# Designing a minibinder for bacterial O-linked GlcNAc transferase

The target is a bacterial O-linked GlcNAc transferase, possibly just one domain of it.

Target sequence: MTVRVLQQYVFDAEKAFERQEWLEGKDLLHEALEMEPVYAKAHNHLGWLHLYYIVDFKLAEMHLKLALKYAPDYHAPYMHMAQLLFDMGKWQKLEQLLNKAMHVAGVQRSFIYNDLGRLYEVQGEYSKAIDHYKLAARHTLDNQEIDGIRGNIKRTRKKRWMLFW

Starting binder: MSEFSPSISSSSLERIIAAMRAYQQARNEEEAQEALEELRELFREEGVEDIEELLFAVRYFLDQGRSPETVVRVLLGPE

Computed backbone of the complex, before any changes:
Amino acid sequence: MTVRVLQQYVFDAEKAFERQEWLEGKDLLHEALEMEPVYAKAHNHLGWLHLYYIVDFKLAEMHLKLALKYAPDYHAPYMHMAQLLFDMGKWQKLEQLLNKAMHVAGVQRSFIYNDLGRLYEVQGEYSKAIDHYKLAARHTLDNQEIDGIRGNIKRTRKKRWMLFW
Amino acid sequence: MSEFSPSISSSSLERIIAAMRAYQQARNEEEAQEALEELRELFREEGVEDIEELLFAVRYFLDQGRSPETVVRVLLGPE
Repeated sequence: MTVRVLQQYVFDAEKAFERQEWLEGKDLLHEALEMEPVYAKAHNHLGWLHLYYIVDFKLAEMHLKLALKYAPDYHAPYMHMAQLLFDMGKWQKLEQLLNKAMHVAGVQRSFIYNDLGRLYEVQGEYSKAIDHYKLAARHTLDNQEIDGIRGNIKRTRKKRWMLFW
Repeated sequence: MSEFSPSISSSSLERIIAAMRAYQQARNEEEAQEALEELRELFREEGVEDIEELLFAVRYFLDQGRSPETVVRVLLGPE
């Protein structure tokens, strides 16, 4: 069993997803896992699929945890797990994940700081959230990302101001 | 976040594999539930933090037809 065969299954699954053939892509990822049950990229993609398209949060979490277990330096599962934990309201686990992700070279600091900002905002710690959103903006050159972060700051400043009433 | 990396003693591993095999060979729901309860107790003895999460993953792979040895490798992480 070679890495090239596993890579081909994942490539074909990605192409199926581009065509919105969700079940075809899912089956291809499971074929990769038949050959190598710990193949982190296949687990990552199944986690992503069950987070957004064939929604099943228990399956998404299981696959993303396996992706993180077998490829702790792989960046994509951190981003998907963060979104999953946020959607599930698991704030303590989300903070732990984001702190761990700070030490993973492929995970962008702008992502981590923005999600910490969102975490602190939902907890009502508005000044701390704004500080983290500002850090996020300093770590990206993507204008669309910056615009989204600015929206987060504006919303959070409004919420903080409302505390004075 | 490494909830699929529990420290399992070698003395418990044989019993875990046997219970996984019993689950796959169950002839009815009662036998399947007995095997799952044995697994639950073994994981409790080993101090597994989130037993129901681990059981969910174990059932998922066993229902796919994966061997108990593969499930142990994937979820429990041989040292």

Every structure and outcome here is computed, and none is measured by experiment.

## 1. E3T and R66F

What happens when the binder's loops receive E3T and R66F?

Prediction: The variant scores above the starting design and becomes the incumbent. Thr3 rests against target Lys69, giving up Glu3's salt bridges to Lys65 and Lys93. Arg66 hydrogen-bonded to the backbone of target Leu33 and touched Glu34, whereas Phe66 lies across Leu33, Glu34 and Pro37. Binder Tyr60 also gains hydrogen bonds to target His30 and His63. An aromatic ring plausibly suits the leucine and proline, but neither change is tested alone.

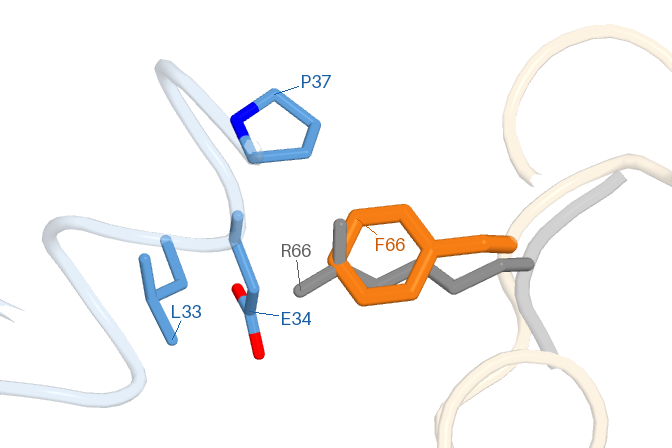
R66F beside target Leu33, Glu34 and Pro37, with the old side chain gray, the new one orange and target residues blue. Throughout, dashed lines are the polar contacts of just the one model drawn; the text goes by what most predictions agree on, which may be fewer bonds.

## 2. F56Y and L75Q

How does the binder fare with F56Y in helix 3 and L75Q in helix 4?

Prediction: It scores far below the incumbent. Tyr56 keeps Phe56's contacts with target Lys58 and Met62 but loses Leu59. Gln75 retains the backbone hydrogen bond to target Lys69 but loses Leu75's contact with Leu66. Both changes bring polar groups to a greasy surface, a likely cost that cannot be divided between them.

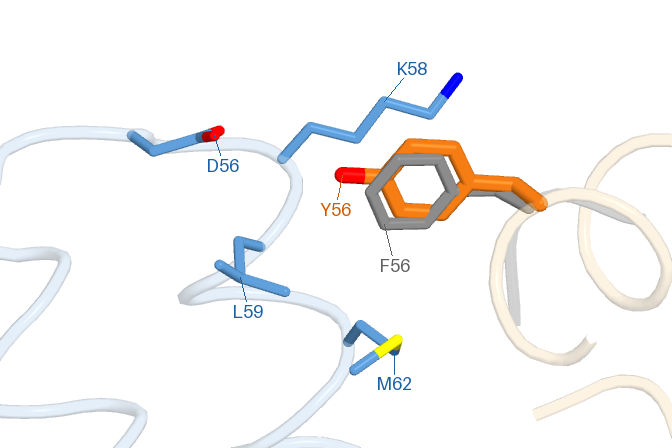
F56Y with target Asp56, Lys58, Leu59 and Met62.

## 3. F66Y and R73K

What follows from F66Y in the loop and R73K in helix 4?

Prediction: This is a poorer predicted binder than the incumbent. Tyr66 touches target Leu33 but no longer Glu34 or Pro37, while Lys73 preserves the backbone hydrogen bond to target Tyr70. The added hydroxyl may unseat the ring, though the lysine could also contribute.

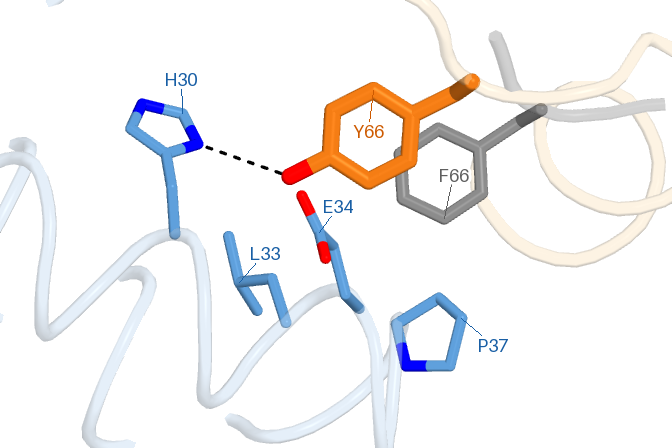
F66Y with target His30, Leu33, Glu34 and Pro37.

## 4. A57V

What does A57V do in helix 3?

Prediction: The variant falls below the incumbent. Valine meets target Met62 just as alanine does, but binder Phe4 loses Met62 and binder Tyr60 loses its hydrogen bond to target His63. The branched side chain probably crowds a close fit and shifts its neighbours.

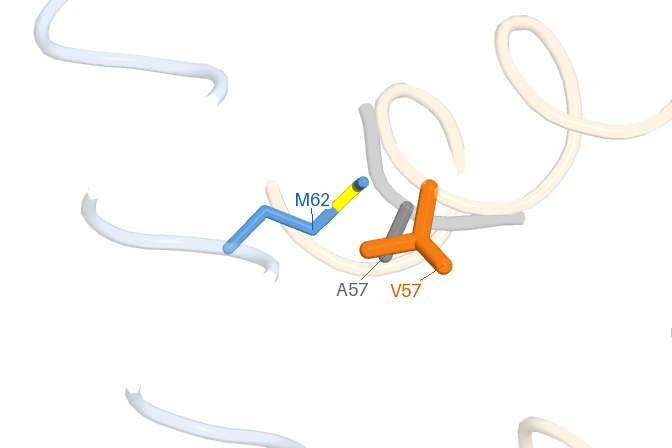
A57V against target Met62.

## 5. F56L and R73T

Where does pairing F56L with R73T leave the design?

Prediction: It scores below the incumbent. Leu56 reaches only target Lys58, letting go of Leu59 and Met62. Thr73 keeps the backbone hydrogen bond to target Tyr70, and binder Glu79 leaves target Lys69. Reduced nonpolar coverage or threonine's weak helix preference might matter, but this pair cannot tell us which.

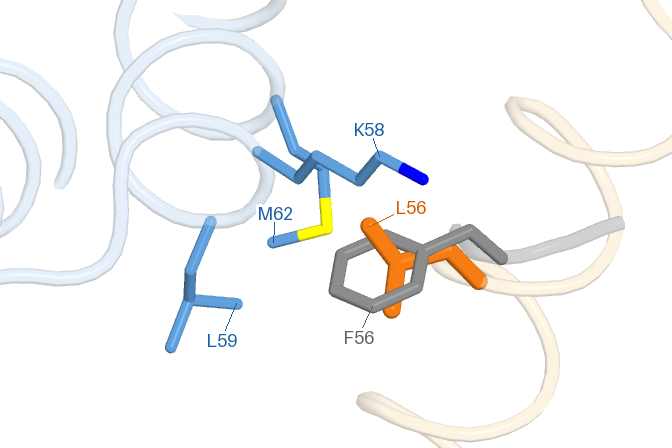
F56L with target Lys58, Leu59 and Met62.

## 6. F4N and E53N

What is the effect of F4N in the N-terminal loop together with E53N in helix 3?

Prediction: The result is a poorer predicted binder than the incumbent. Phe4 lies against target Met62, Lys65 and Leu66, with a backbone hydrogen bond to Lys69; Asn4 makes no lasting contact. Asn53 trades Glu53's salt bridge with target Lys65 for a hydrogen bond to Lys58. Losing either the aromatic anchor or the charge pair could account for the drop.

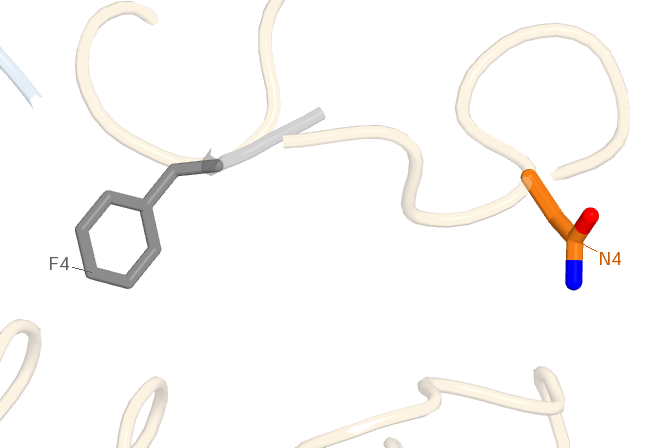
F4N, with the old binder laid onto the new pose and no target residue near enough to draw.

## 7. E79P

What comes of E79P at the binder's C-terminus?

Prediction: The variant is a better predicted binder and takes over as the incumbent. Glutamate and proline both lean on target Lys69, so the contacts do not explain the gain. Proline restricts the backbone and may steady the tail.

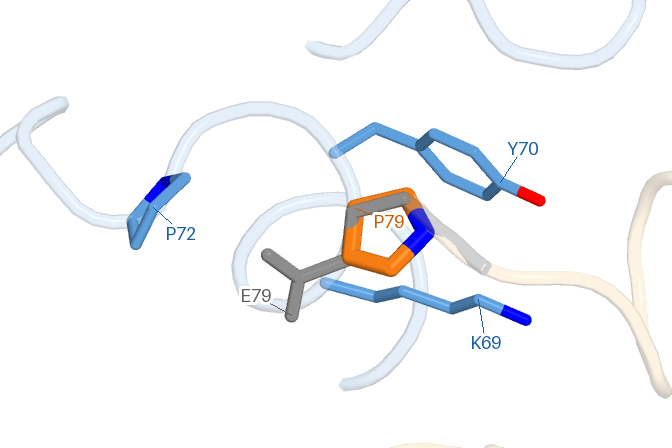
E79P near target Lys69, Tyr70 and Pro72.

## 8. M1S

How does the design respond to M1S at its N-terminus?

Prediction: It scores level with the incumbent, which stays. Met1 touches target Lys65, Met81 and Leu97, while the small, polar Ser1 only grazes Gln96. These contacts from a presumably mobile chain end appear dispensable.

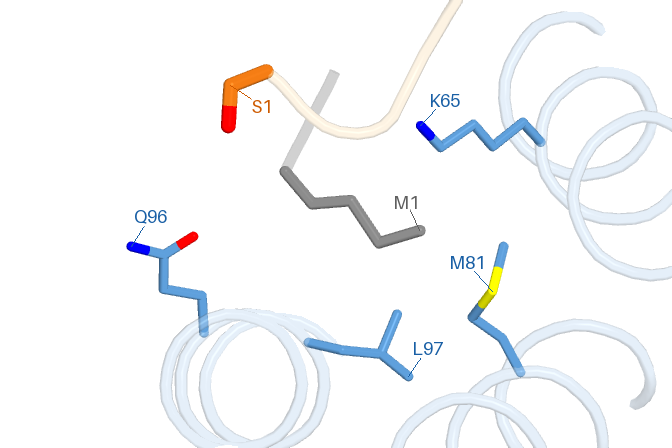
M1S with target Lys65, Met81, Gln96 and Leu97.

## 9. F56L

What does F56L do by itself?

Prediction: The variant roughly ties the incumbent and is not kept. Leu56 again holds target Lys58 without Leu59 or Met62, so the ring's wider reach seems optional. This casts suspicion on R73T in variant 5, although the binder now also carries Pro79. It also suggests that losing Leu59 alone does not explain variant 2.

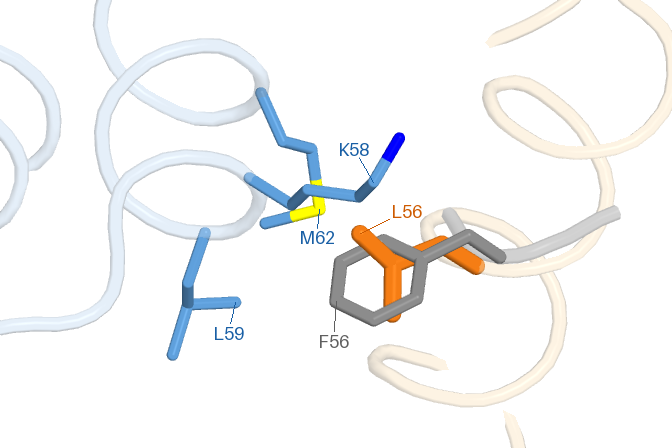
F56L beside target Lys58, Leu59 and Met62.

## 10. L13I and R27E

What about L13I in helix 1 combined with R27E in a loop?

Prediction: There is no real difference, and the incumbent remains. Neither position engages the target consistently, before or after, which probably explains why even a charge reversal passes unnoticed.

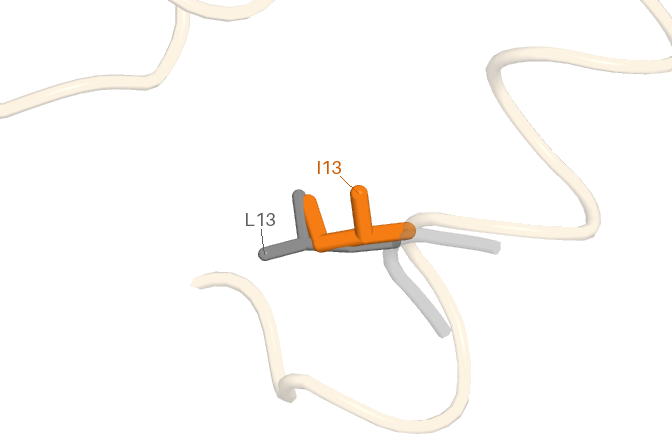
L13I, with no target residue close enough to show.

## 11. E53M and L76H

How do E53M in helix 3 and L76H in helix 4 compare with the incumbent?

Prediction: Together they make a much poorer predicted binder. Met53 touches target Glu61 and Met62, removing Glu53's possible repulsion with Glu61 but also its salt bridge to Lys65. His76 brushes target Lys69 and Tyr70, where Leu76 only brushes Lys69. Binder Phe4 also loses target Met62. The missing charge pair is one plausible cause, though histidine could be disturbing the binder's own packing.

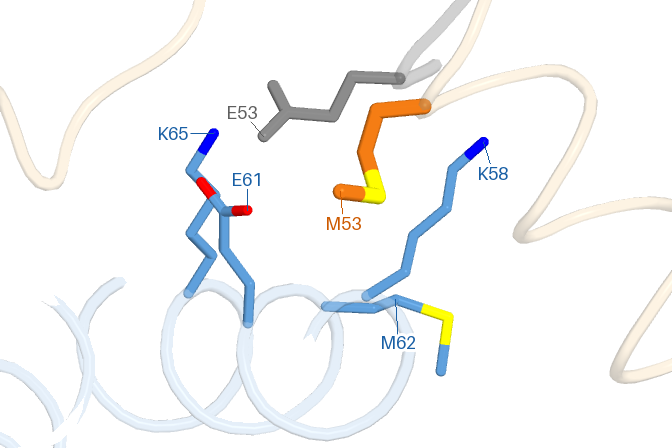
E53M with target Lys58, Glu61, Met62 and Lys65.

## 12. E53D

What happens with E53D at the same helix 3 position?

Prediction: The variant scores about even with the incumbent and is set aside. Asp53 keeps the salt bridge to target Lys65, adds one to Lys58 and remains near the negative Glu61. Either acid seems to suit these lysines. That fits the declines with uncharged Asn53 and Met53, though each came with a second change.

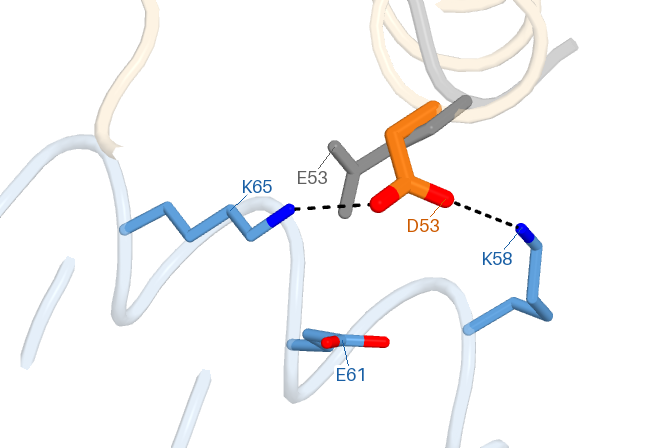
E53D among target Lys58, Glu61 and Lys65.

## 13. D50E

What does D50E do in the loop before helix 3?

Prediction: The incumbent holds, as the variant scores much the same. Asp50 has no persistent partner on the target, and the longer Glu50 only skims target Lys93, probably too lightly to matter.

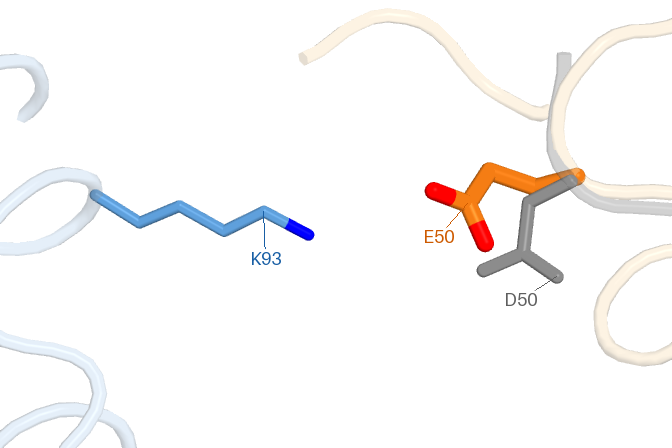
D50E near target Lys93.

## 14. R73L

How does helix 4 take R73L?

Prediction: This is a comparable predicted binder, so the incumbent is retained. The hydrogen bond to target Tyr70 involves the backbone and survives with leucine, as it does with lysine and threonine. Positive charge appears unnecessary here, which makes F66Y the likelier, though unconfirmed, cause of the decline in variant 3.

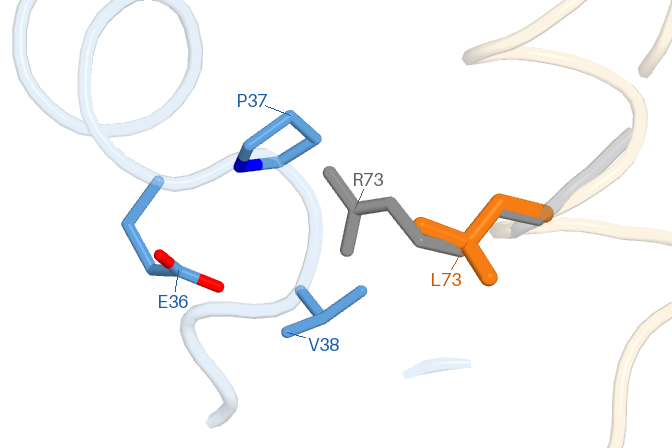
R73L with target Glu36, Pro37 and Val38.

## 15. S5I and V74L

What results from S5I in the N-terminal loop plus V74L in helix 4?

Prediction: The variant scores below the incumbent. Ile5 loses Ser5's faint contact with target Lys69. Leu74 keeps target Pro37 and Tyr70 but loses Val74's contact with Val38 and its backbone hydrogen bond to Lys69. Binder Phe4 also slips off target Met62. Leucine may fit less snugly than compact valine, but the isoleucine could share the blame.

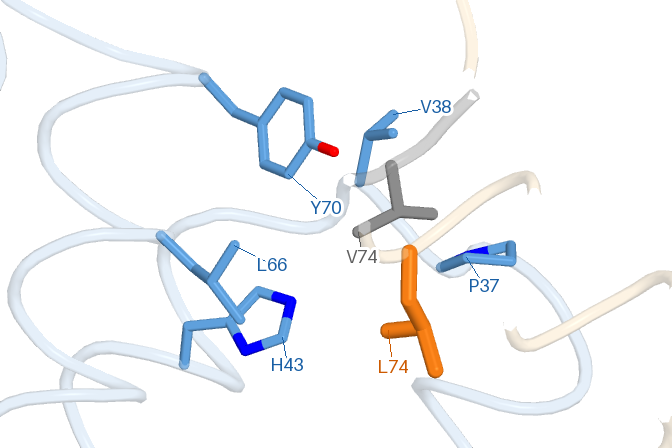
V74L with target Pro37, Val38, His43, Leu66 and Tyr70.

## 16. S5Q

And what does S5Q do in that N-terminal loop?

Prediction: It scores on a par with the incumbent and is not adopted. Glutamine, like serine, only brushes target Lys69. The position tolerates another polar residue, which does not settle whether it tolerates isoleucine.

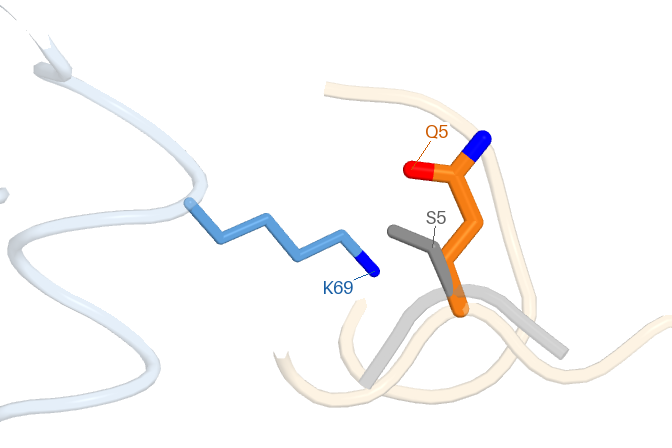
S5Q beside target Lys69.

## What this target wants

The best design is variant 7, carrying E3T, R66F and E79P. It is a far better predicted binder than the starting design, and its interface is modelled with confidence.

Final binder: MSTFSPSISSSSLERIIAAMRAYQQARNEEEAQEALEELRELFREEGVEDIEELLFAVRYFLDQGFSPETVVRVLLGPP

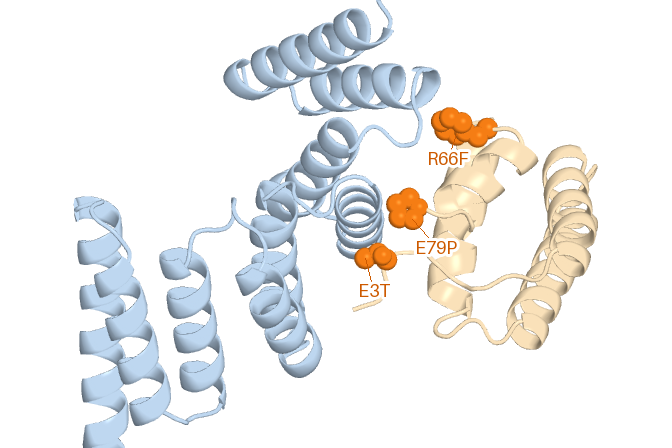
The final complex, with the target pale blue, the binder pale orange and side chains that differ from the start as orange spheres.

The predictions favor nonpolar coverage of target Leu59, Met62 and Leu66, supplied by binder Phe4, Phe56, Ala57, Tyr60, Phe61 and Leu75. Position 57 prefers small alanine to valine, while position 56 accepts leucine. Tyr60 also hydrogen-bonds to target His30 and His63, although neither it nor Phe61 is varied.

Around target Pro37, the favored design has Phe66 reaching toward Leu33 and Val74 toward Val38. The binder's backbone around positions 73 to 77 supplies hydrogen bonds to target Lys69 and Tyr70. An acid at binder position 53 complements target Lys65, and proline at 79 improves predicted binding by itself. Binder positions 1, 5, 13, 27, 50 and 73 each tolerate at least one substitution.

The predictions argue against extra bulk at binder position 57. More tentatively, because the evidence comes from paired changes, they argue against polar replacements at 4, 56, 66, 75 and 76, a larger side chain at 74, and removing the negative charge at 53.